Engineer: How does a nanobody grip a surface where greasy and aromatic side chains sit among charges of both signs? That is the problem at this strand-and-helix site on a Rad60/SUMO-like domain-containing protein from Chenopodiaceae.

Target sequence: MGTPPIQHINQDSATEVKLESAKNLVTLKVQAGDDHEVYYRVKRDFPLCHMKLDYCNRLGLEYGAVRFVYGKAEVPGAKTPDDLMMKNGCTINAWVDKIGG

Starting nanobody: QVQLVESGGGSVQAGGSLRLSCAASGNIRSIKAMGWFRQAPGKEREGVAALDTAFGSTYYADSVKGRFTVSLDNAKNTVYLQMNSLKPEDTALYYCAAEGPFLVGMSVDDFEGDYWGQGTQVTVSA

This is the structural model for those sequences.
Amino acid sequence: MGTPPIQHINQDSATEVKLESAKNLVTLKVQAGDDHEVYYRVKRDFPLCHMKLDYCNRLGLEYGAVRFVYGKAEVPGAKTPDDLMMKNGCTINAWVDKIGG
Amino acid sequence: QVQLVESGGGSVQAGGSLRLSCAASGNIRSIKAMGWFRQAPGKEREGVAALDTAFGSTYYADSVKGRFTVSLDNAKNTVYLQMNSLKPEDTALYYCAAEGPFLVGMSVDDFEGDYWGQGTQVTVSA
């Protein structure tokens, strides 16, 4: 179960990504397993479904193939980063059911 | 680190064209978006155009749509801004910028810029 779900998205170094952003934006980390993470910069008032869809598209997956978890709850697509009190550097865990070999 | 070097600025009469270039070097694999900002004297810096480096999706400010085209040459790690039908209002210092996070929302407003060039001047005379 440790297989990373990200096959076509690769961020060379998470430590080089600037986490601070303009006040109307937030930098979010999407982490899949121990070895794969990517960063998104999104508007604080913009529904998270757009990020979820973008992530699925970059992986070549159907929308809904990835569960996104923030804290202990799945991220509702209709909610915004502000609705969930997200801050720069917050981690969203991505779990992929349909990445097969 | 990422270094960005702009070129191609200059003076042109209204209606003319210019092409700006921005060569990226260093840890270029960390860059997920590149694009252009501009700042006219006495005005705030504004986003002009941005490009997703993997998908090739492009985003423009309303004031330049239909006149400016942003593109990427992956082999040279160089982003271009083709500026056609130039107006005196386009006079500004143009900056190349790049960032590590993916963009979402499909708007030039989502492009923030983590790395910056020194700028190249574009002057459009009536």

Analyst: All structures and binding effects here are computed, and none has been tested experimentally. Numbering runs sequentially along each chain, without an antibody scheme. At the start, the binder's CDR3 lies along target strand residues V38 to K43, while CDR2 meets the target helix at R58. Each variant is built on and compared with the incumbent, the best design so far.

Engineer: What does P101L do in CDR3?

Analyst: It ranks worse. Leucine touches the same target residues as proline, V17, Y39, Y40 and R41, but the pose shifts and binder D114 leaves target K18. The longer side chain may fit less comfortably.

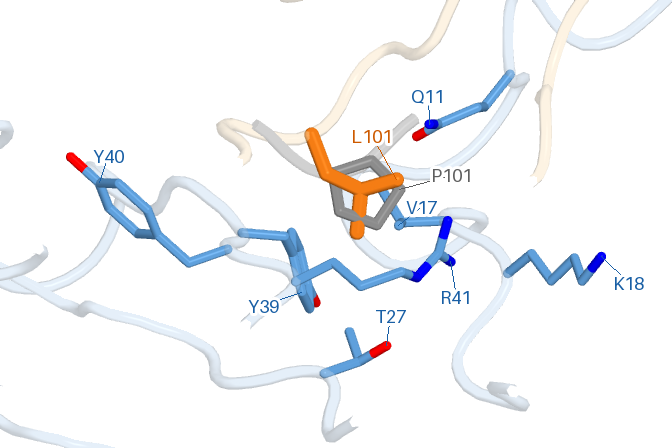
P101L near target V17, Y39, Y40 and R41, with the old side chain gray, the new one orange and target residues blue. Here and below, any dashes link polar atoms that lie close in one sampled model; the text goes by what most predictions agree on, which may be fewer bonds.

Engineer: And F102P with S107G, both in CDR3?

Analyst: That variant scores far below the incumbent, with no reliable pose. Binder F102 makes backbone hydrogen bonds with target Y39 and R41, and proline lacks the amide hydrogen such pairing uses. That is a plausible cause, though binder S107, which grazes target K43, may matter too.

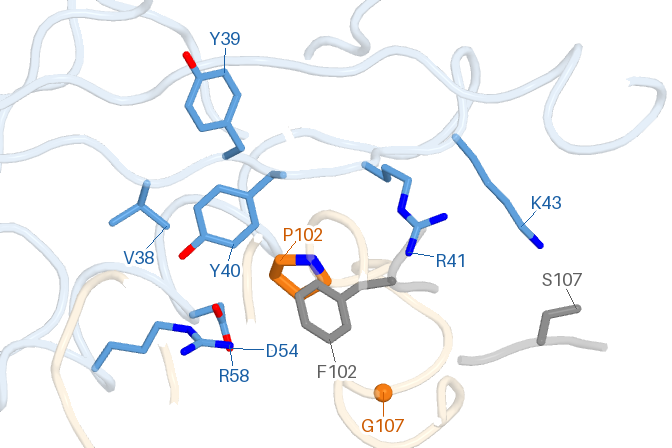
F102P and S107G with target Y39, R41, K43 and R58.

Engineer: How about P101I with D109L in the same loop?

Analyst: The pair underperforms in silico. It replaces a well-packed proline and an aspartate that just brushes target L25. No dependable pose emerges to show which replacement is responsible.

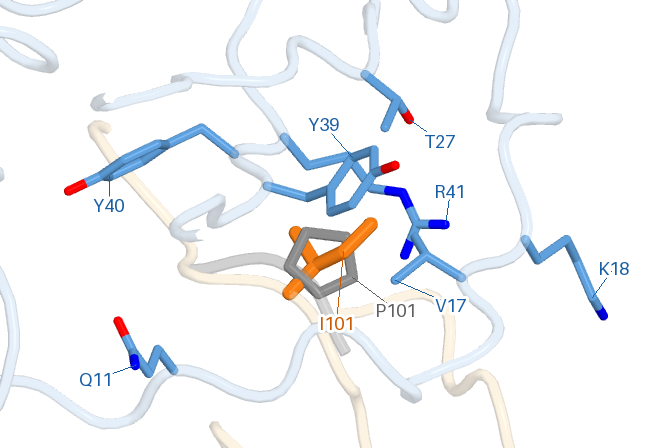
P101I beside target V17, Y39, Y40 and R41.

Engineer: What about a larger ring, F102W?

Analyst: It ranks about the same, so phenylalanine stays. Despite a shifted pose, tryptophan keeps the backbone bonds and still rests against target V38, Y40 and R58. The extra bulk seems to add nothing.

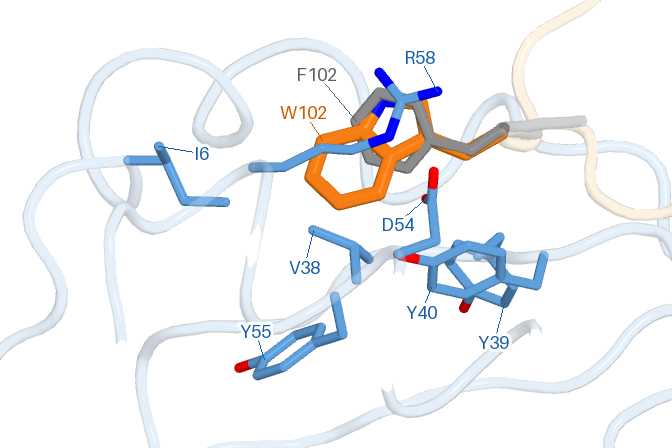
F102W among target V38, Y40 and R58.

Engineer: Suppose K32V in CDR1 comes with D109Y?

Analyst: By the model, that variant is far less likely to bind. Binder K32 has no lasting target contact and D109 only skims target L25, yet the nanobody can no longer be placed with confidence. The contacts don't explain this.

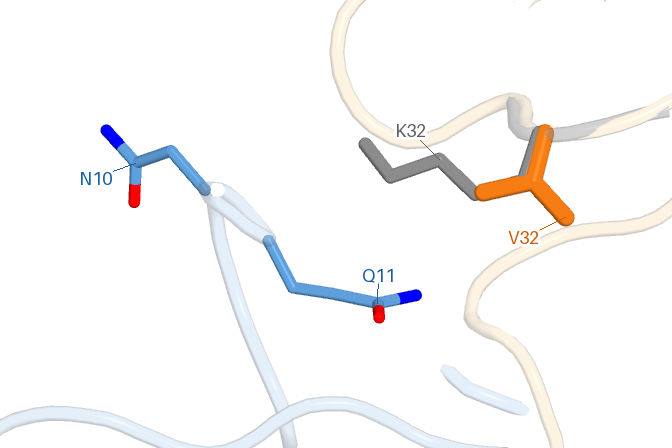
K32V overlaid on the earlier design's pose, with target N10 and Q11.

Engineer: And F102A with V104L in CDR3?

Analyst: They score level with the incumbent and are not kept. Alanine gives up target V38 and R58 but retains Y40 and the backbone bonds. Leucine loses target H50 and adds a backbone bond to R41, while binder M106 gains target L25 and R41. Gains may offset losses.

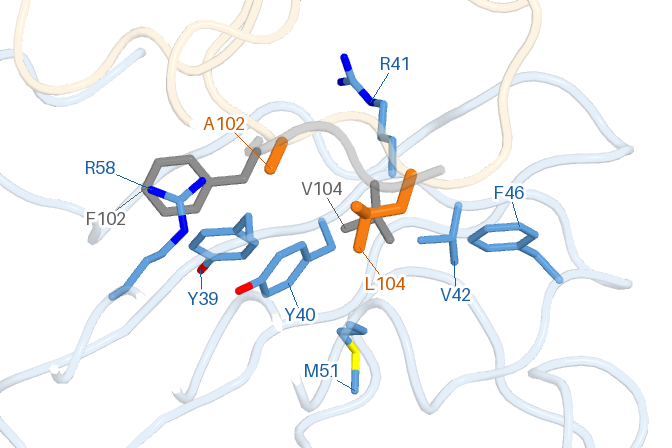
V104L and F102A with target Y40, R41, V42 and M51.

Engineer: What happens with S57R in CDR2 plus F102V?

Analyst: This variant ranks better and becomes the incumbent. Where serine had no steady partner, arginine forms a salt bridge with target D54, despite the nearby positive charge of target R58. Valine keeps the backbone bonds and contact with target Y40 and R58, and binder M106 reaches target F46. The bridge is an appealing explanation, but neither replacement is isolated.

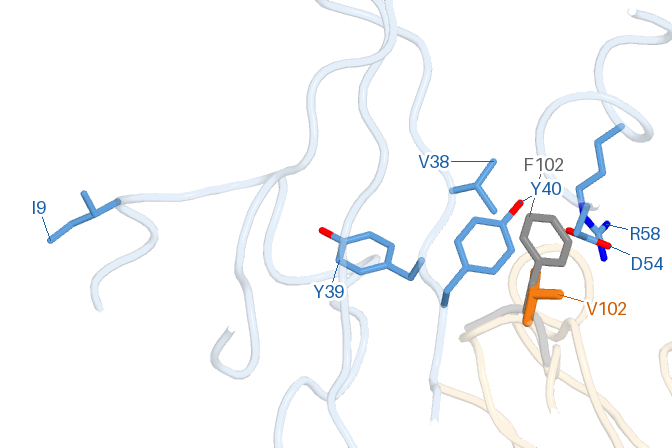
F102V near target Y39, Y40 and R58.

Engineer: From there, what does P101S do?

Analyst: It is expected to reduce affinity. Serine stays against target Y39, Y40 and R41 but loses V17, and binder M106 leaves target F46. A small polar group probably suits this largely nonpolar spot less well than proline does.

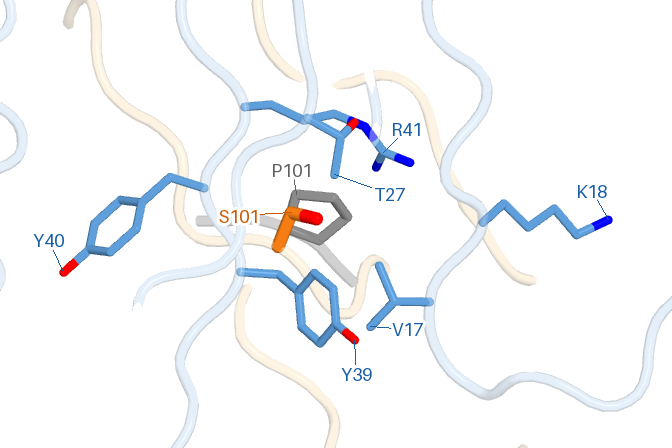
P101S with target V17, Y39, Y40 and R41.

Engineer: And V102Q?

Analyst: It ranks far worse. Glutamine preserves valine's contacts, reaches target V38 and even hydrogen-bonds to target R58, so lost contacts aren't the reason. Perhaps stripping water from its amide costs more than the new bond returns.

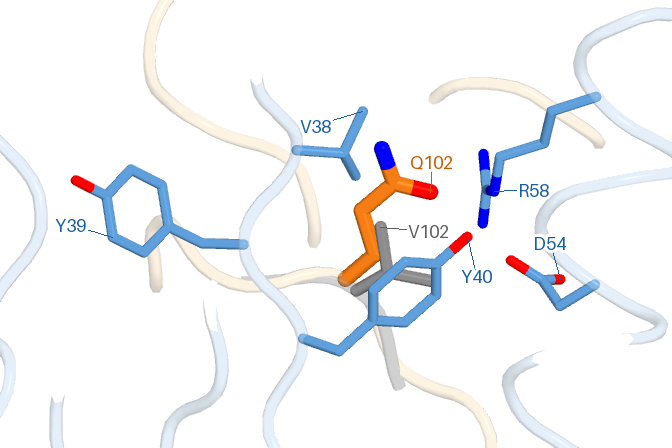
V102Q beside target V38, Y40 and R58.

Engineer: What about A54K in CDR2?

Analyst: It outperforms the incumbent in silico and is carried forward. Alanine hardly reaches target R58, whereas lysine lies against it. Both lysine and arginine are positive, so the benefit may come from packing by lysine's long hydrocarbon stem.

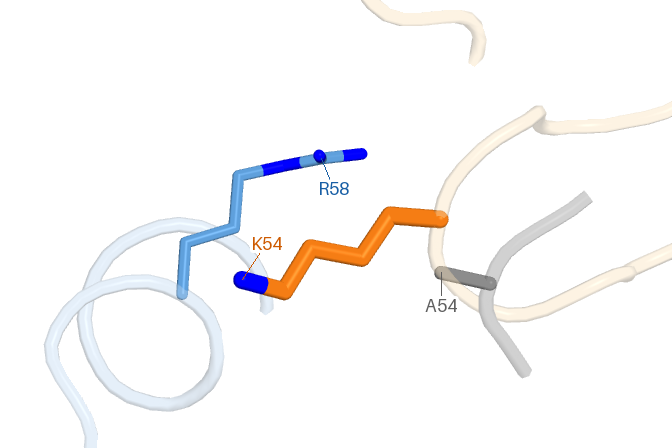
A54K next to target R58.

Engineer: How do K32Q in CDR1 and F55L in CDR2 fare?

Analyst: They score below the incumbent. Phenylalanine covers target N57 and R58, leucine holds only R58, and glutamine scarcely touches that arginine. The pose also shifts. Reduced coverage of the helix may contribute, though K32Q could share the blame.

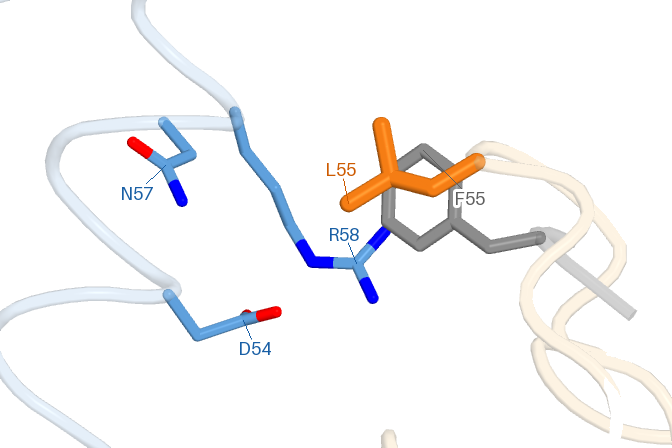
F55L with target D54, N57 and R58.

Engineer: And G100R with Y115R in CDR3?

Analyst: Together they are expected to enhance affinity, and both join the incumbent. Glycine had no stable contact, but binder R100 lies against target V17 and Y39 and forms a salt bridge with E37. Binder position 115 loses its faint touch on target E16. The contacts point to G100R, without proving it acts alone.

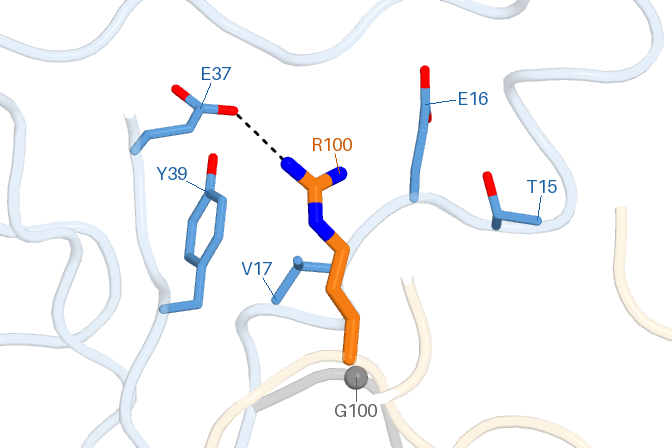
G100R among target V17, E37 and Y39.

Engineer: What does P101V do in that setting?

Analyst: It ranks about level, so proline remains. Valine loses target V17, while binder R100 trades target E37 and Y39 for a salt bridge with E16. That rearrangement may compensate.

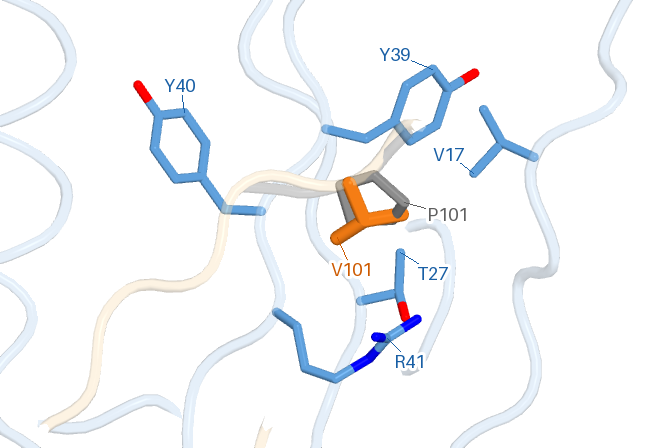
P101V near target V17, Y39, Y40 and R41.

Engineer: What if P101S and V104L are combined?

Analyst: The variant underperforms badly in silico. Serine again loses target V17, leucine loses target V42, and binder R100 leaves target Y39. Packing along the strand appears to loosen, though each replacement's share is unclear.

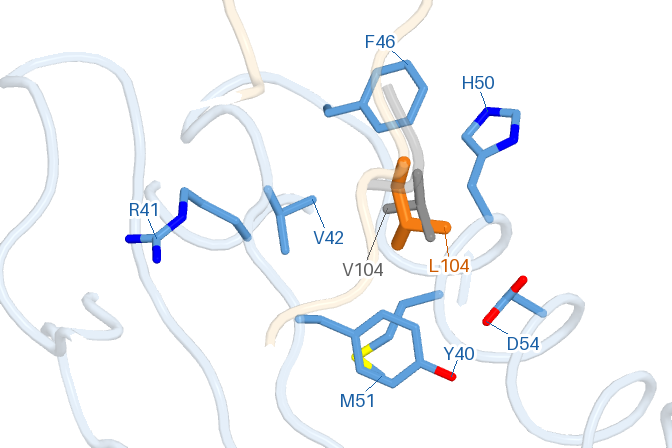
V104L with target Y40, V42, M51 and D54.

Engineer: And V104D with D110F, also in CDR3?

Analyst: Binding is far less likely, by the model, and no trustworthy pose results. V104D puts a negative charge where valine met target Y40, V42, M51 and the acidic D54. D110F removes the charge that paired with target K43. Either could be costly.

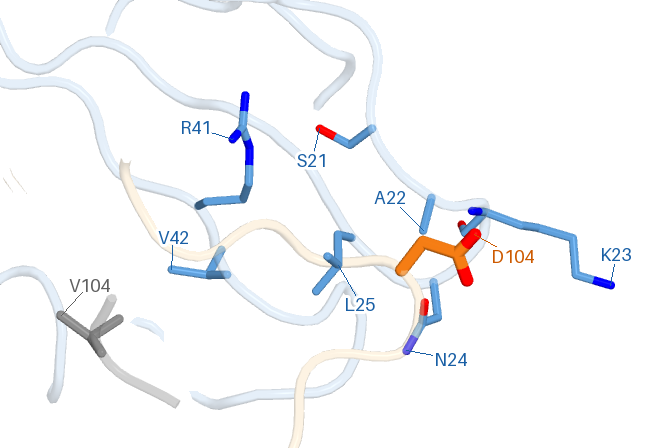
V104D overlaid on the earlier design's pose, with target L25, R41 and V42.

Engineer: What about S107A alone?

Analyst: It scores far below the incumbent. Serine only grazes target K43 and alanine has no steady partner, yet the pose moves and binder V104 loses target D54. Direct contacts explain little; the hydroxyl may help shape CDR3.

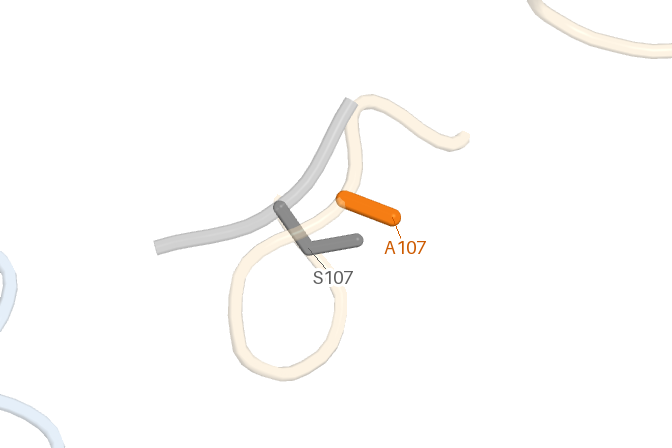
S107A with the old binder overlaid on the new pose and no target residue close enough to draw.

Engineer: How about F55W with R57D in CDR2?

Analyst: That ranks far worse. Tryptophan keeps target N57 and R58 and adds a hydrogen bond to target D54, but aspartate forfeits the salt bridge to that same residue. Binder M106 also leaves target F46. The charge reversal is the likelier cause, though it is not isolated.

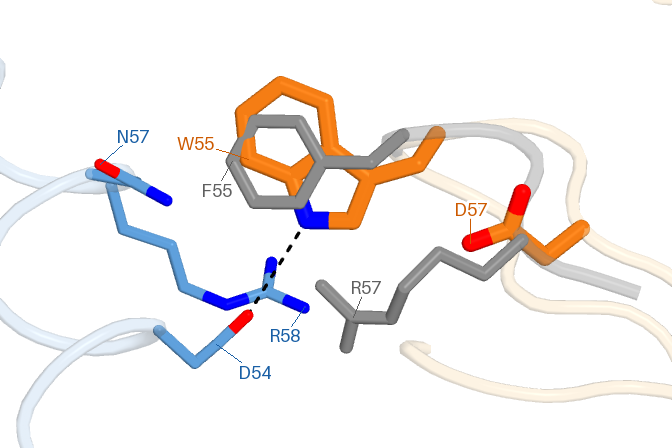
F55W and R57D beside target D54, N57 and R58.

Engineer: Which design comes out best overall?

Analyst: The one carrying A54K, S57R, G100R, F102V and Y115R. It ranks far better than the start, and its interface is predicted with confidence.

Final sequence: QVQLVESGGGSVQAGGSLRLSCAASGNIRSIKAMGWFRQAPGKEREGVAALDTKFGRTYYADSVKGRFTVSLDNAKNTVYLQMNSLKPEDTALYYCAAERPVLVGMSVDDFEGDRWGQGTQVTVSA

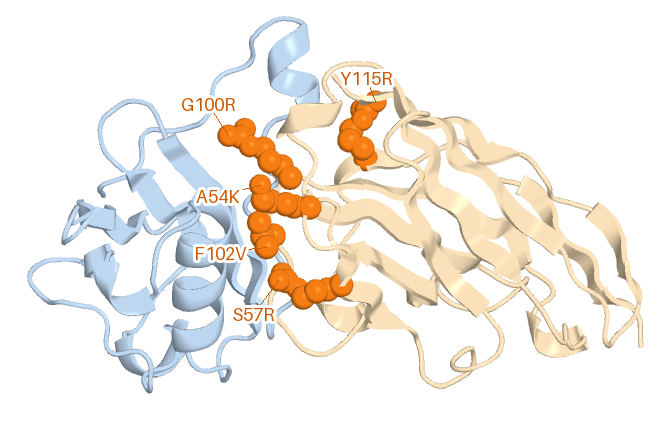
The final complex, with the target pale blue, the binder pale orange and side chains that differ from the start as orange spheres.

Engineer: So what does this target want from a binder?

Analyst: The predictions favor a CDR3 that pairs its backbone with target Y39 and R41 and packs nonpolar side chains alongside: proline or valine at binder position 101, and valine at 102 and 104. Position 102 seems tolerant of size, but not of polar glutamine. Around that core, they favor complementary charges, with binder R57 facing target D54, R100 facing E37, D52 facing R58, D110 facing K43, and E99, E112 and D114 around R41. Binder K54 and F55 supply long or aromatic side chains against the target helix.

In the binder, they argue against leucine or serine at 101 and against losing the S107 hydroxyl, however peripheral it looks. On the weaker evidence of paired replacements, they also discourage proline at 102, acids at 57 or 104, and replacing K32, D109 or D110.